Antibody substitutions against a Bacteroidales XRE family regulator

The target is an XRE family transcriptional regulator from Bacteroidales, possibly just one domain of the protein. The binder is an antibody Fv with a heavy chain (HC) and a light chain (LC), and residues are numbered sequentially along each chain, not by an antibody convention.

Target sequence: MKTEDKPNPLNRIKAVLAEKQISAKQLASAIGRNETSVSRWCNNRIQPSVTQLQEIALFLDVDMRELLCSTKNIDV

Starting design: VH: EVQLVESGGGLVQPGGSLRLSCAASGFTFSDYWIHWVRQAPGKGLEWVAYIRIDSGHTSYADSVKGRFTISADTSKNTAYLQMNSLRAEDTAVYYCARQPRLTLGGTGLDYWGQGTLVTVSS VL: DIQMTQSPSSLSASVGDRVTITCRASQSVQKYLAWYQQKPGKAPKLLIYSATSLQSGVPSRFSGSRSGTDFTLTISSLQPEDFATYYCQQYFAAPFTFGQGTKVEIK

The predicted pose of the binder on its target:
Amino acid sequence: MKTEDKPNPLNRIKAVLAEKQISAKQLASAIGRNETSVSRWCNNRIQPSVTQLQEIALFLDVDMRELLCSTKNIDV
Amino acid sequence: EVQLVESGGGLVQPGGSLRLSCAASGFTFSDYWIHWVRQAPGKGLEWVAYIRIDSGHTSYADSVKGRFTISADTSKNTAYLQMNSLRAEDTAVYYCARQPRLTLGGTGLDYWGQGTLVTVSS
Amino acid sequence: DIQMTQSPSSLSASVGDRVTITCRASQSVQKYLAWYQQKPGKAPKLLIYSATSLQSGVPSRFSGSRSGTDFTLTISSLQPEDFATYYCQQYFAAPFTFGQGTKVEIK
């Protein structure tokens, strides 16, 4: 019986924050959002706009593509 | 060209109130964040508060939280600092300064006004 | 809050000297460090942003560098107009704290 994978999250914001040792509070402050909105993004409960992804990427000093989960190379 | 003009400073007694204005011109106001930075006589620079014009987000230094309120009126290209419950240690020159949004390069405070003096004294 | 410790508090130098001012952050501020110059009775002027980037109109004798949480402003050959007070500021996380300042004086 195949193990059914759960849907992958759409963004990697939480992972990138952890790699940069930046808190959700610091990100919220940097982009002018409350911590609840950032928490929802980090948990993939809602998604930022593309423009918001750009701002997050600029603040974190990463390519904005690093903030997105791959739709390729997903093992079954 | 680019201008930031502070006004509203003056002499006030402890416990009093003042409202400072920062009138902006020569640039697209909503592309910037407006900061207030103060400097007590003979002392260094102290960050006070900022407002992101595009979102209305604000933040304050602990020394002024609950007493000061930053706001902006985009129809007038003006930021304000409402200062209540003033104390002697609030005596300073108050500067407004702008910071471009991250999408415009994300520099520091790239333009400063001339400052307005606030004196809190009995 | 992120503390910015600037050193020295003051220094004396002659025209032509190489001057180095340091600023240490109590925690990482990434590249979000600016340097300002202030002359008596005047507003501060931005010199360096993003730790190393020279602001438009600022002479190339000013440079910034970063090593981790340690930041340096260097004036390669001090000019008469460079006698001023210099401040670092982190703009990574509010409150956007300044260093205490470094006064550069004529020797």
């Amino acid at each position: 019986m195949k193990t059914e994978d759960k849907p992958n999250p759409l963004n990697r914001i939480k992972a990138v924050l952890a790699e940069k040792q930046i808190s959700a509070k610091q990100l919220a402050s940097a982009i002018g959002r409350n911590e609840t909105s950032v928490s929802r993004w980090c948990n993939n409960r809602i998604q930022p706009s593309v423009t918001q992804l750009q701002e997050i990427a600029l603040f974190l000093d990463v390519d904005m593509r690093e903030l997105l989960c791959s739709t390729k190379n997903i093992d079954v | 060209e680019v201008q930031l003009v502070e006004s509203g400073g003056g002499l006030v007694q402890p416990g009093g109130s003042l409202r400072l204005s920062c009138a902006a011109s020569g640039f697209t106001f909503s592309d910037y964040w407006i900061h207030w930075v103060r400097q007590a006589p003979g002392k260094g620079l102290e960050w006070v508060a900022y407002i992101r014009i595009d979102s209305g987000h604000t933040s304050y230094a602990d020394s002024v939280k609950g007493r000061f309120t930053i706001s902006a009126d985009t129809s007038k290209n003006t930021a304000y600092l409402q200062m209540n419950s003033l104390r002697a240690e609030d005596t300073a020159v108050y500067y407004c300064a702008r910071q471009p949004r991250l999408t415009l390069g994300g520099t520091g405070l790239d333009y400063w006004g001339q400052g307005t003096l606030v004196t809190v004294s009995s | 809050d992120i503390q910015m410790t600037q050193s020295p508090s003051s220094l004396s130098a002659s025209v032509g000297d190489r001057v180095t001012i340091t600023c240490r952050a109590s925690q990482s501020v990434q590249k979000y460090l600016a340097w300002y110059q202030q002359k008596p009775g005047k507003a501060p002027k931005l010199l360096i942003y993003s730790a190393t980037s020279l602001q438009s109109g600022v002479p190339s004798r000013f440079s910034g560098s970063r090593s981790g949480t340690d930041f340096t402003l260097t004036i390669s050959s001090l000019q008469p107009e460079d006698f001023a007070t210099y401040y670092c500021q982190q703009y990574f996380a509010a409150p956007f704290t300044f260093g205490q300042g470094t006064k550069v004086e004529i020797k």

The site on the target takes in helical residues K20, Q26, A28 to I31, Q54, E55, L58 and F59, along with loop residues I22 and G32 to N34. All structures and binding outcomes here are computational predictions, and none comes from an assay. Each round modifies the working design, the best so far, and is compared with it.

1. HC L102K replaces a CDR-H3 leucine that rests against target F59. Predicted affinity after the substitution is reduced, and the leucine stays. The lysine variant has no reliable pose, so its contacts cannot be read. A charged amine is probably a poor replacement for hydrocarbon beside an aromatic ring.

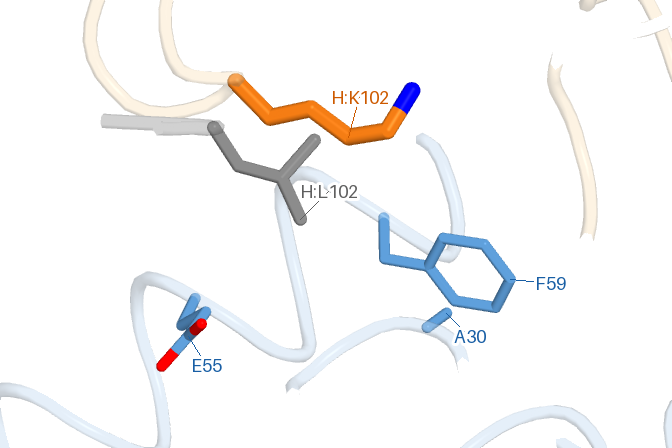
HC L102K near target A30, E55 and F59, with the old side chain in gray, the new one in orange and target residues in blue. Each close-up shows one of several predicted models, with close polar atoms joined by dashes; some don't hold up in repeat predictions, and the text doesn't count them.

2. LC A94T changes a CDR-L3 alanine that only grazes target S29. My reading of the prediction is that it leaves binding essentially unchanged, so the alanine is kept. Threonine does form a hydrogen bond to S29, but such a bond may do little more than replace those both partners make with water.

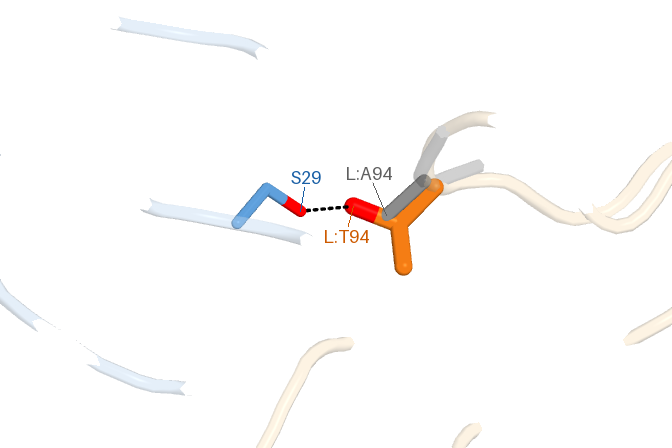
LC A94T beside target S29.

3. HC R52N replaces a well-connected CDR-H2 arginine, which hydrogen-bonds to the backbone of target S29 and A30, lies against A30, I31 and G32, and forms a salt bridge with E55. The substitution is predicted to favor binding strongly, and it enters the working design. Asparagine makes a hydrogen bond to the target G32 backbone, while HC W33 now settles against target A30, I31 and G32. The salt bridge from LC K31 to target D61 disappears. I suspect the shorter side chain lets the tryptophan reach a surface that arginine was occupying.

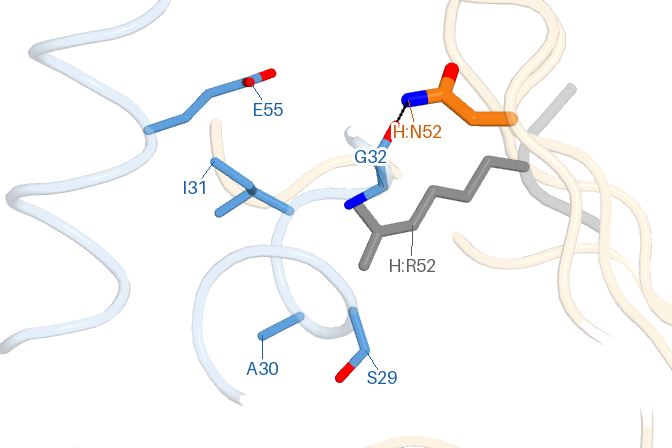
HC R52N with target S29, A30, I31, G32 and E55.

4. LC Y32F removes the hydroxyl from a CDR-L1 tyrosine that contacts target F59 and hydrogen-bonds to the backbone of L58 and F59. For this variant, predicted affinity stays about level, and the working design keeps tyrosine. Phenylalanine loses the hydrogen bonds but still lies against F59, which suggests that the ring matters more than the hydroxyl.

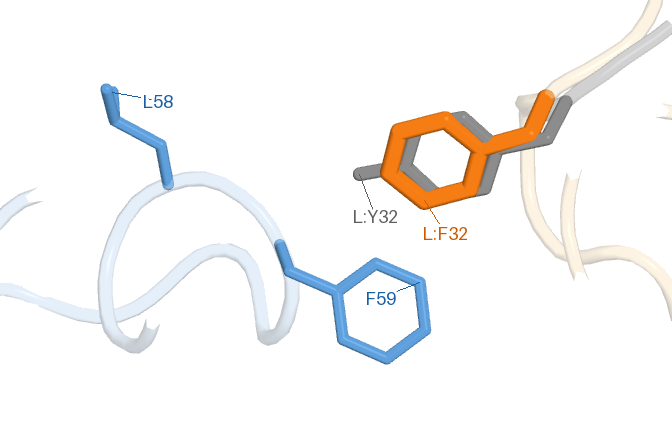
LC Y32F beside target L58 and F59.

5. LC Q30Y alters a CDR-L1 glutamine that at this stage just brushes target K20, I22 and F59. Modelled affinity after the substitution is much the same, and glutamine remains. Tyrosine leans on I22 and hydrogen-bonds to the K20 backbone. These contacts bring no clear benefit, perhaps because they lie at the rim of the site.

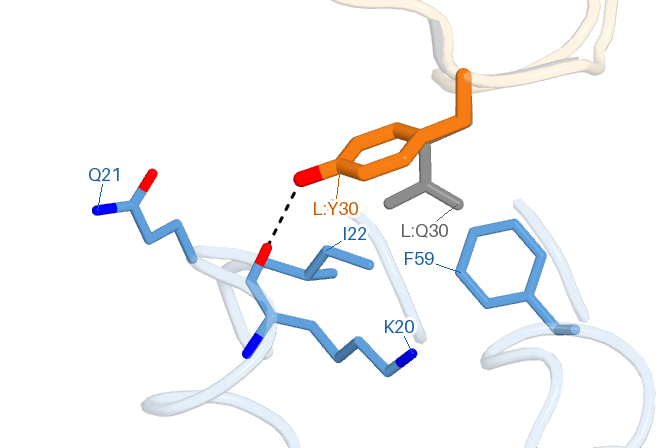
LC Q30Y with target K20, Q21, I22 and F59.

6. HC W33F and HC L102I come together. The CDR-H1 tryptophan covers target A30, I31 and G32, and the leucine now touches target L58 and F59. My reading is that the pair strengthens predicted binding, and both are carried forward. HC F33 retains the contacts with I31 and G32, while HC I102 sits against E55 and L58. HC N52 adds a hydrogen bond to the target I31 backbone and closes on G32. Meanwhile HC H57 leaves target N34, and LC Y32 loses its bond to the target L58 backbone. A smaller ring and a branched side chain may seat the loops more snugly, but neither substitution can be credited alone.

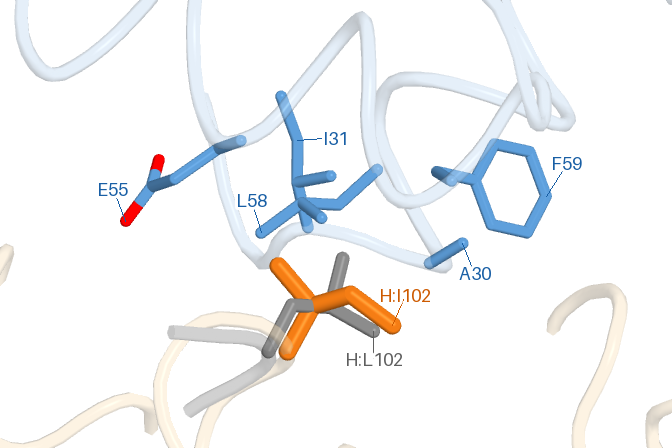
HC L102I with target A30, I31, E55, L58 and F59.

7. LC F96L replaces a CDR-L3 phenylalanine that has only a glancing contact with target S29. The substitution is predicted to disfavor binding and is dropped. Leucine makes no persistent contact with the target, though losing so faint a touch hardly explains the result. This position usually lies where the two antibody chains meet, so the ring may support the surrounding loops.

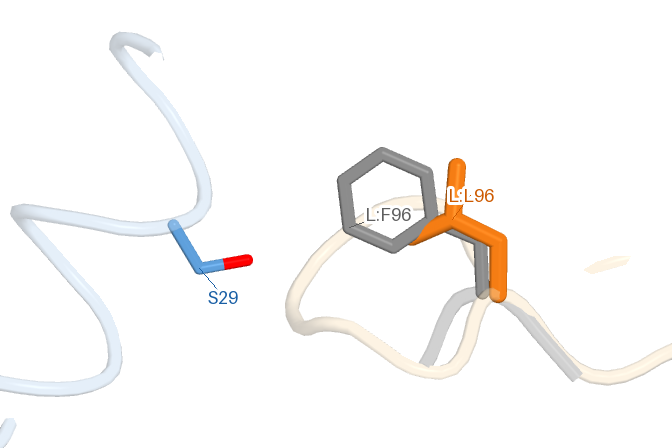
LC F96L near target S29.

8. HC S55Y changes a CDR-H2 serine that hydrogen-bonds to the target G32 backbone and touches R33. For this variant, computed affinity stays roughly level, so serine is retained. Tyrosine keeps the R33 contact but not the hydrogen bond. Target R33 also loses both a salt bridge with HC D54 and a close approach to the like-charged HC R101. Those favorable and unfavorable changes may cancel.

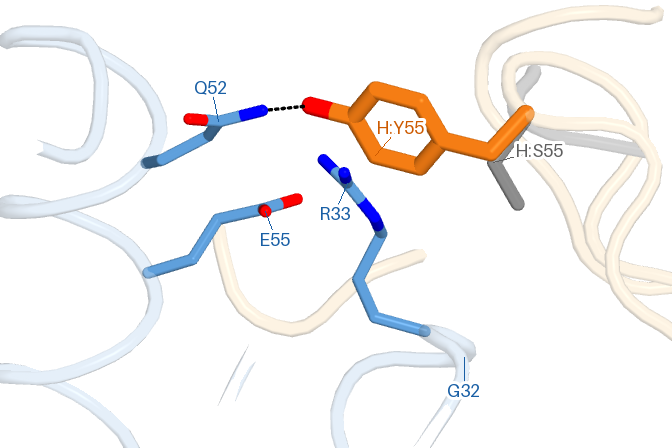
HC S55Y with target G32, R33, Q52 and E55.

9. HC H57Y replaces a CDR-H2 histidine lying against target G32 and R33. Expected affinity after the substitution is about the same, and histidine stays. Tyrosine holds both contacts and extends to N34. Covering more of this target loop apparently adds little.

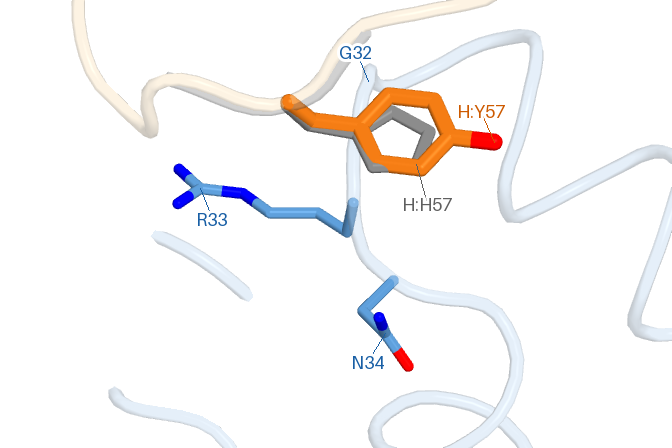
HC H57Y against target G32, R33 and N34.

10. HC N52R restores the starting residue, replacing an asparagine that touches target G32 and hydrogen-bonds to the backbone of I31 and G32. I read the prediction as stronger binding, and arginine rejoins the working design. It keeps the I31 hydrogen bond and the G32 contact and recovers the salt bridge with target E55. That comes despite its closeness to the positive target R33, and despite the loss of the HC D54 salt bridge to R33 and the HC S55 contacts with G32 and R33.

The preference seen in round 3 has therefore reversed, and the only other sequence differences are HC F33 and HC I102. Arginine now bonds to target I31 instead of S29 and A30. Plausibly its new surroundings let it reach E55 while the ring at HC 33 stays on the target.

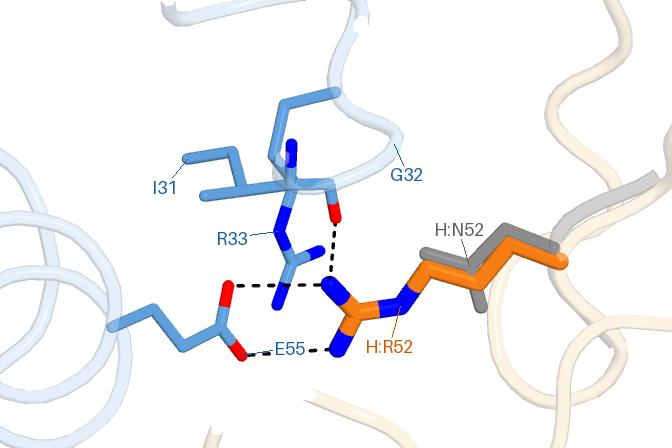
HC N52R with target I31, G32, R33 and E55.

11. HC H57L again replaces the histidine resting on target G32 and R33. The substitution has a roughly neutral influence on predicted binding and is not adopted. Leucine touches G32, R33 and N34, while HC Y50 comes away from target G32 and HC T103 from target E55. An aromatic ring seems unnecessary here.

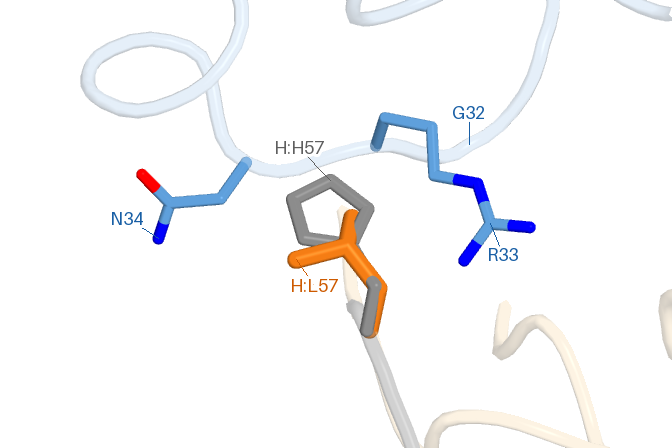
HC H57L against target G32, R33 and N34.

12. HC R52K swaps the arginine that bonds to the target I31 backbone, touches G32, sits near R33 and pairs with E55. For the lysine variant, predicted affinity falls, so arginine stays. Lysine reproduces all these interactions and adds packing against I31. HC Y50 loses target G32 and HC T103 loses target E55, but both also happened without penalty in round 11, so the contacts do not explain the drop. The flat guanidinium group, with its several hydrogen-bond donors, may span backbone and carboxylate better than a single amine.

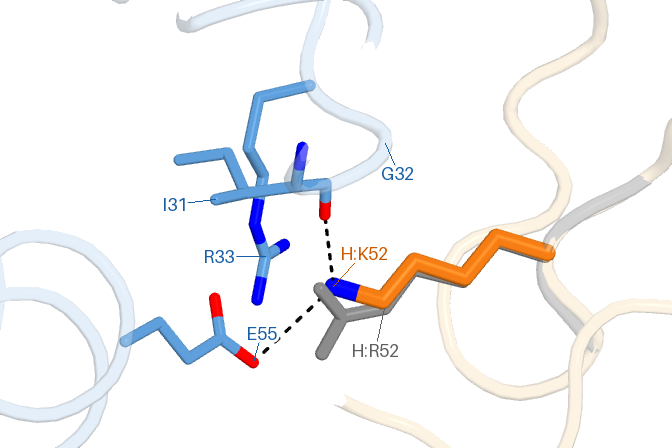
HC R52K with target I31, G32, R33 and E55.

13. HC F33Q and LC Y32L are made together. The phenylalanine lies on target I31 and G32, and the tyrosine contacts target F59 and hydrogen-bonds to its backbone. Predicted affinity after the pair is greatly reduced, and neither is kept. Glutamine only skims I31, and leucine touches F59 without the hydrogen bond. HC Y50 also loses target G32, although HC S55 regains a bond to that residue's backbone. Removing a ring from each side of the interface probably costs packing, but the blame cannot be divided between them.

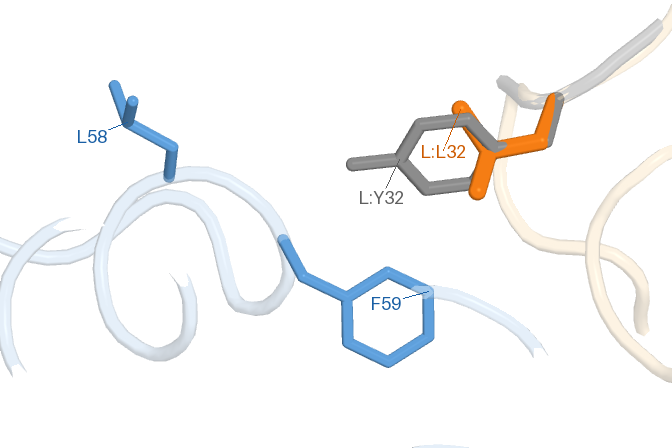
LC Y32L beside target L58 and F59.

14. LC Y32F is tried again in the present background, where the tyrosine touches target F59 and bonds to its backbone. My reading is that predicted binding is again about unchanged, and tyrosine remains. Phenylalanine preserves the F59 contact without the hydrogen bond, so the hydroxyl looks dispensable in both backgrounds.

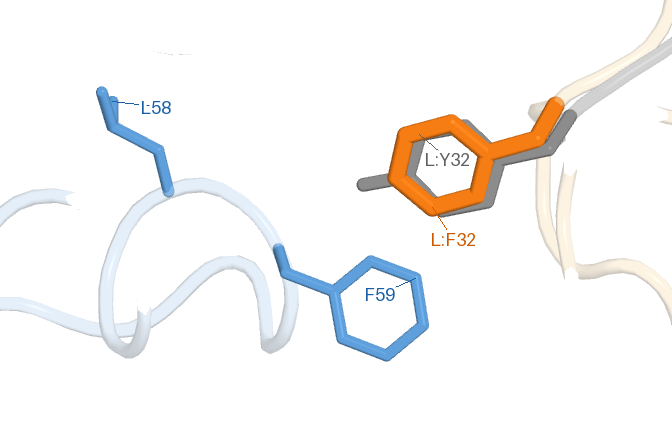
LC Y32F with target L58 and F59.

15. LC F92W enlarges a CDR-L3 ring that nestles against target I22, Q26 and F59. The substitution is predicted to disfavor binding strongly, and phenylalanine stays. Tryptophan still reaches I22 and F59 but loses Q26. The indole is probably too bulky to sit properly among the three.

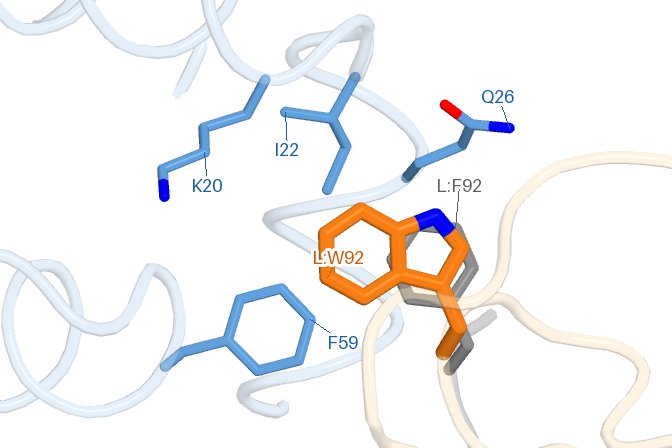
LC F92W with target K20, I22, Q26 and F59.

16. LC F96P replaces the phenylalanine that now lightly brushes target S29 and A30. For this variant, modelled affinity falls sharply, and the working design is unaltered. Proline has no lasting target contact. HC I102 also loses a contact it has been making with target F59, and LC A93 loses target Q26. Effects on both chains fit a supporting role for the ring, and proline may additionally distort the CDR-L3 backbone.

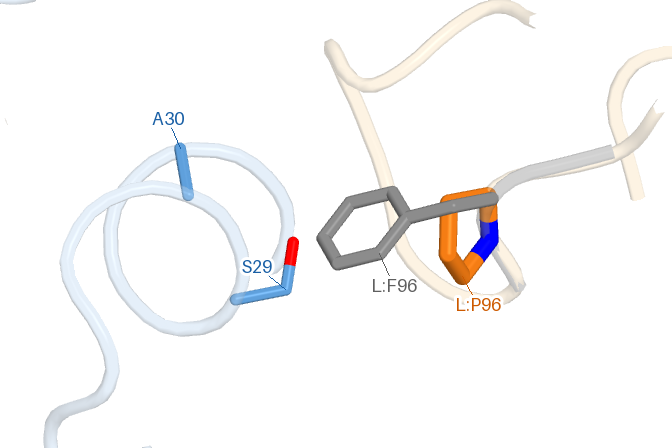
LC F96P near target S29 and A30.

17. HC H57S shortens the side chain that lies against target G32 and R33. Computed affinity after the substitution is essentially unchanged, so histidine is kept. Serine maintains both contacts, HC Y50 gains packing against target S29, and HC S55 bonds to the target G32 backbone. With tyrosine, leucine and serine all tolerated, this position appears to demand little of its side chain.

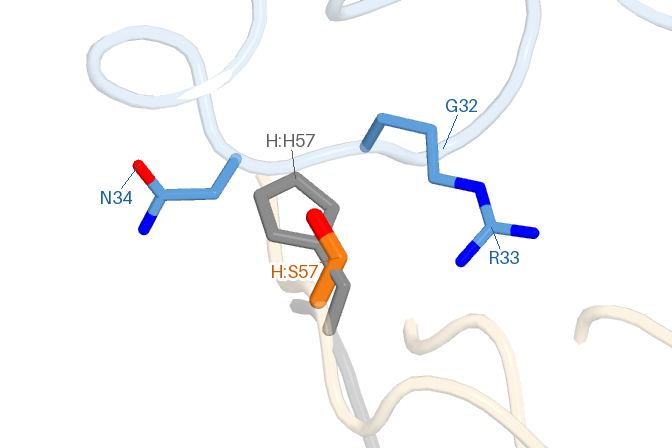
HC H57S near target G32, R33 and N34.

The best design overall is the one reached in round 10. It differs from the start only by HC W33F and HC L102I, yet it is predicted to bind far better, and its interface is modelled with confidence.

Final design: VH: EVQLVESGGGLVQPGGSLRLSCAASGFTFSDYFIHWVRQAPGKGLEWVAYIRIDSGHTSYADSVKGRFTISADTSKNTAYLQMNSLRAEDTAVYYCARQPRITLGGTGLDYWGQGTLVTVSS VL: DIQMTQSPSSLSASVGDRVTITCRASQSVQKYLAWYQQKPGKAPKLLIYSATSLQSGVPSRFSGSRSGTDFTLTISSLQPEDFATYYCQQYFAAPFTFGQGTKVEIK

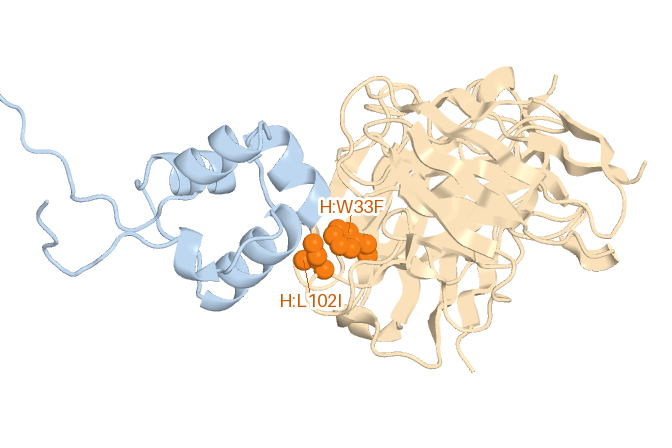
The whole final complex, with the target in pale blue, the binder in pale orange and side chains that differ from the start as orange spheres.

The predictions favor a binder that grips two neighboring patches. On the target's nonpolar patch of I22, L58 and F59, they favor phenylalanine at LC 92, an aliphatic side chain at HC 102, and either tyrosine or phenylalanine at LC 32. Along target S29 to G32, they favor an aromatic ring at HC 33 and hydrogen bonds to the exposed backbone. With HC F33 and I102 in place, arginine is preferred at HC 52, where it links that backbone to target E55, whereas asparagine does much better beside the original tryptophan and leucine. HC Y50 and HC T103 also contact the target, but their importance is untested.

The predictions argue against lysine at HC 52 or HC 102, tryptophan at LC 92, and removing the HC 33 and LC 32 rings together. They also favor keeping LC F96, little as it touches the target. The substitutions tried at HC 55, HC 57, LC 30 and LC 94 make little predicted difference even when they add contacts, so the fit of the central side chains appears to matter most.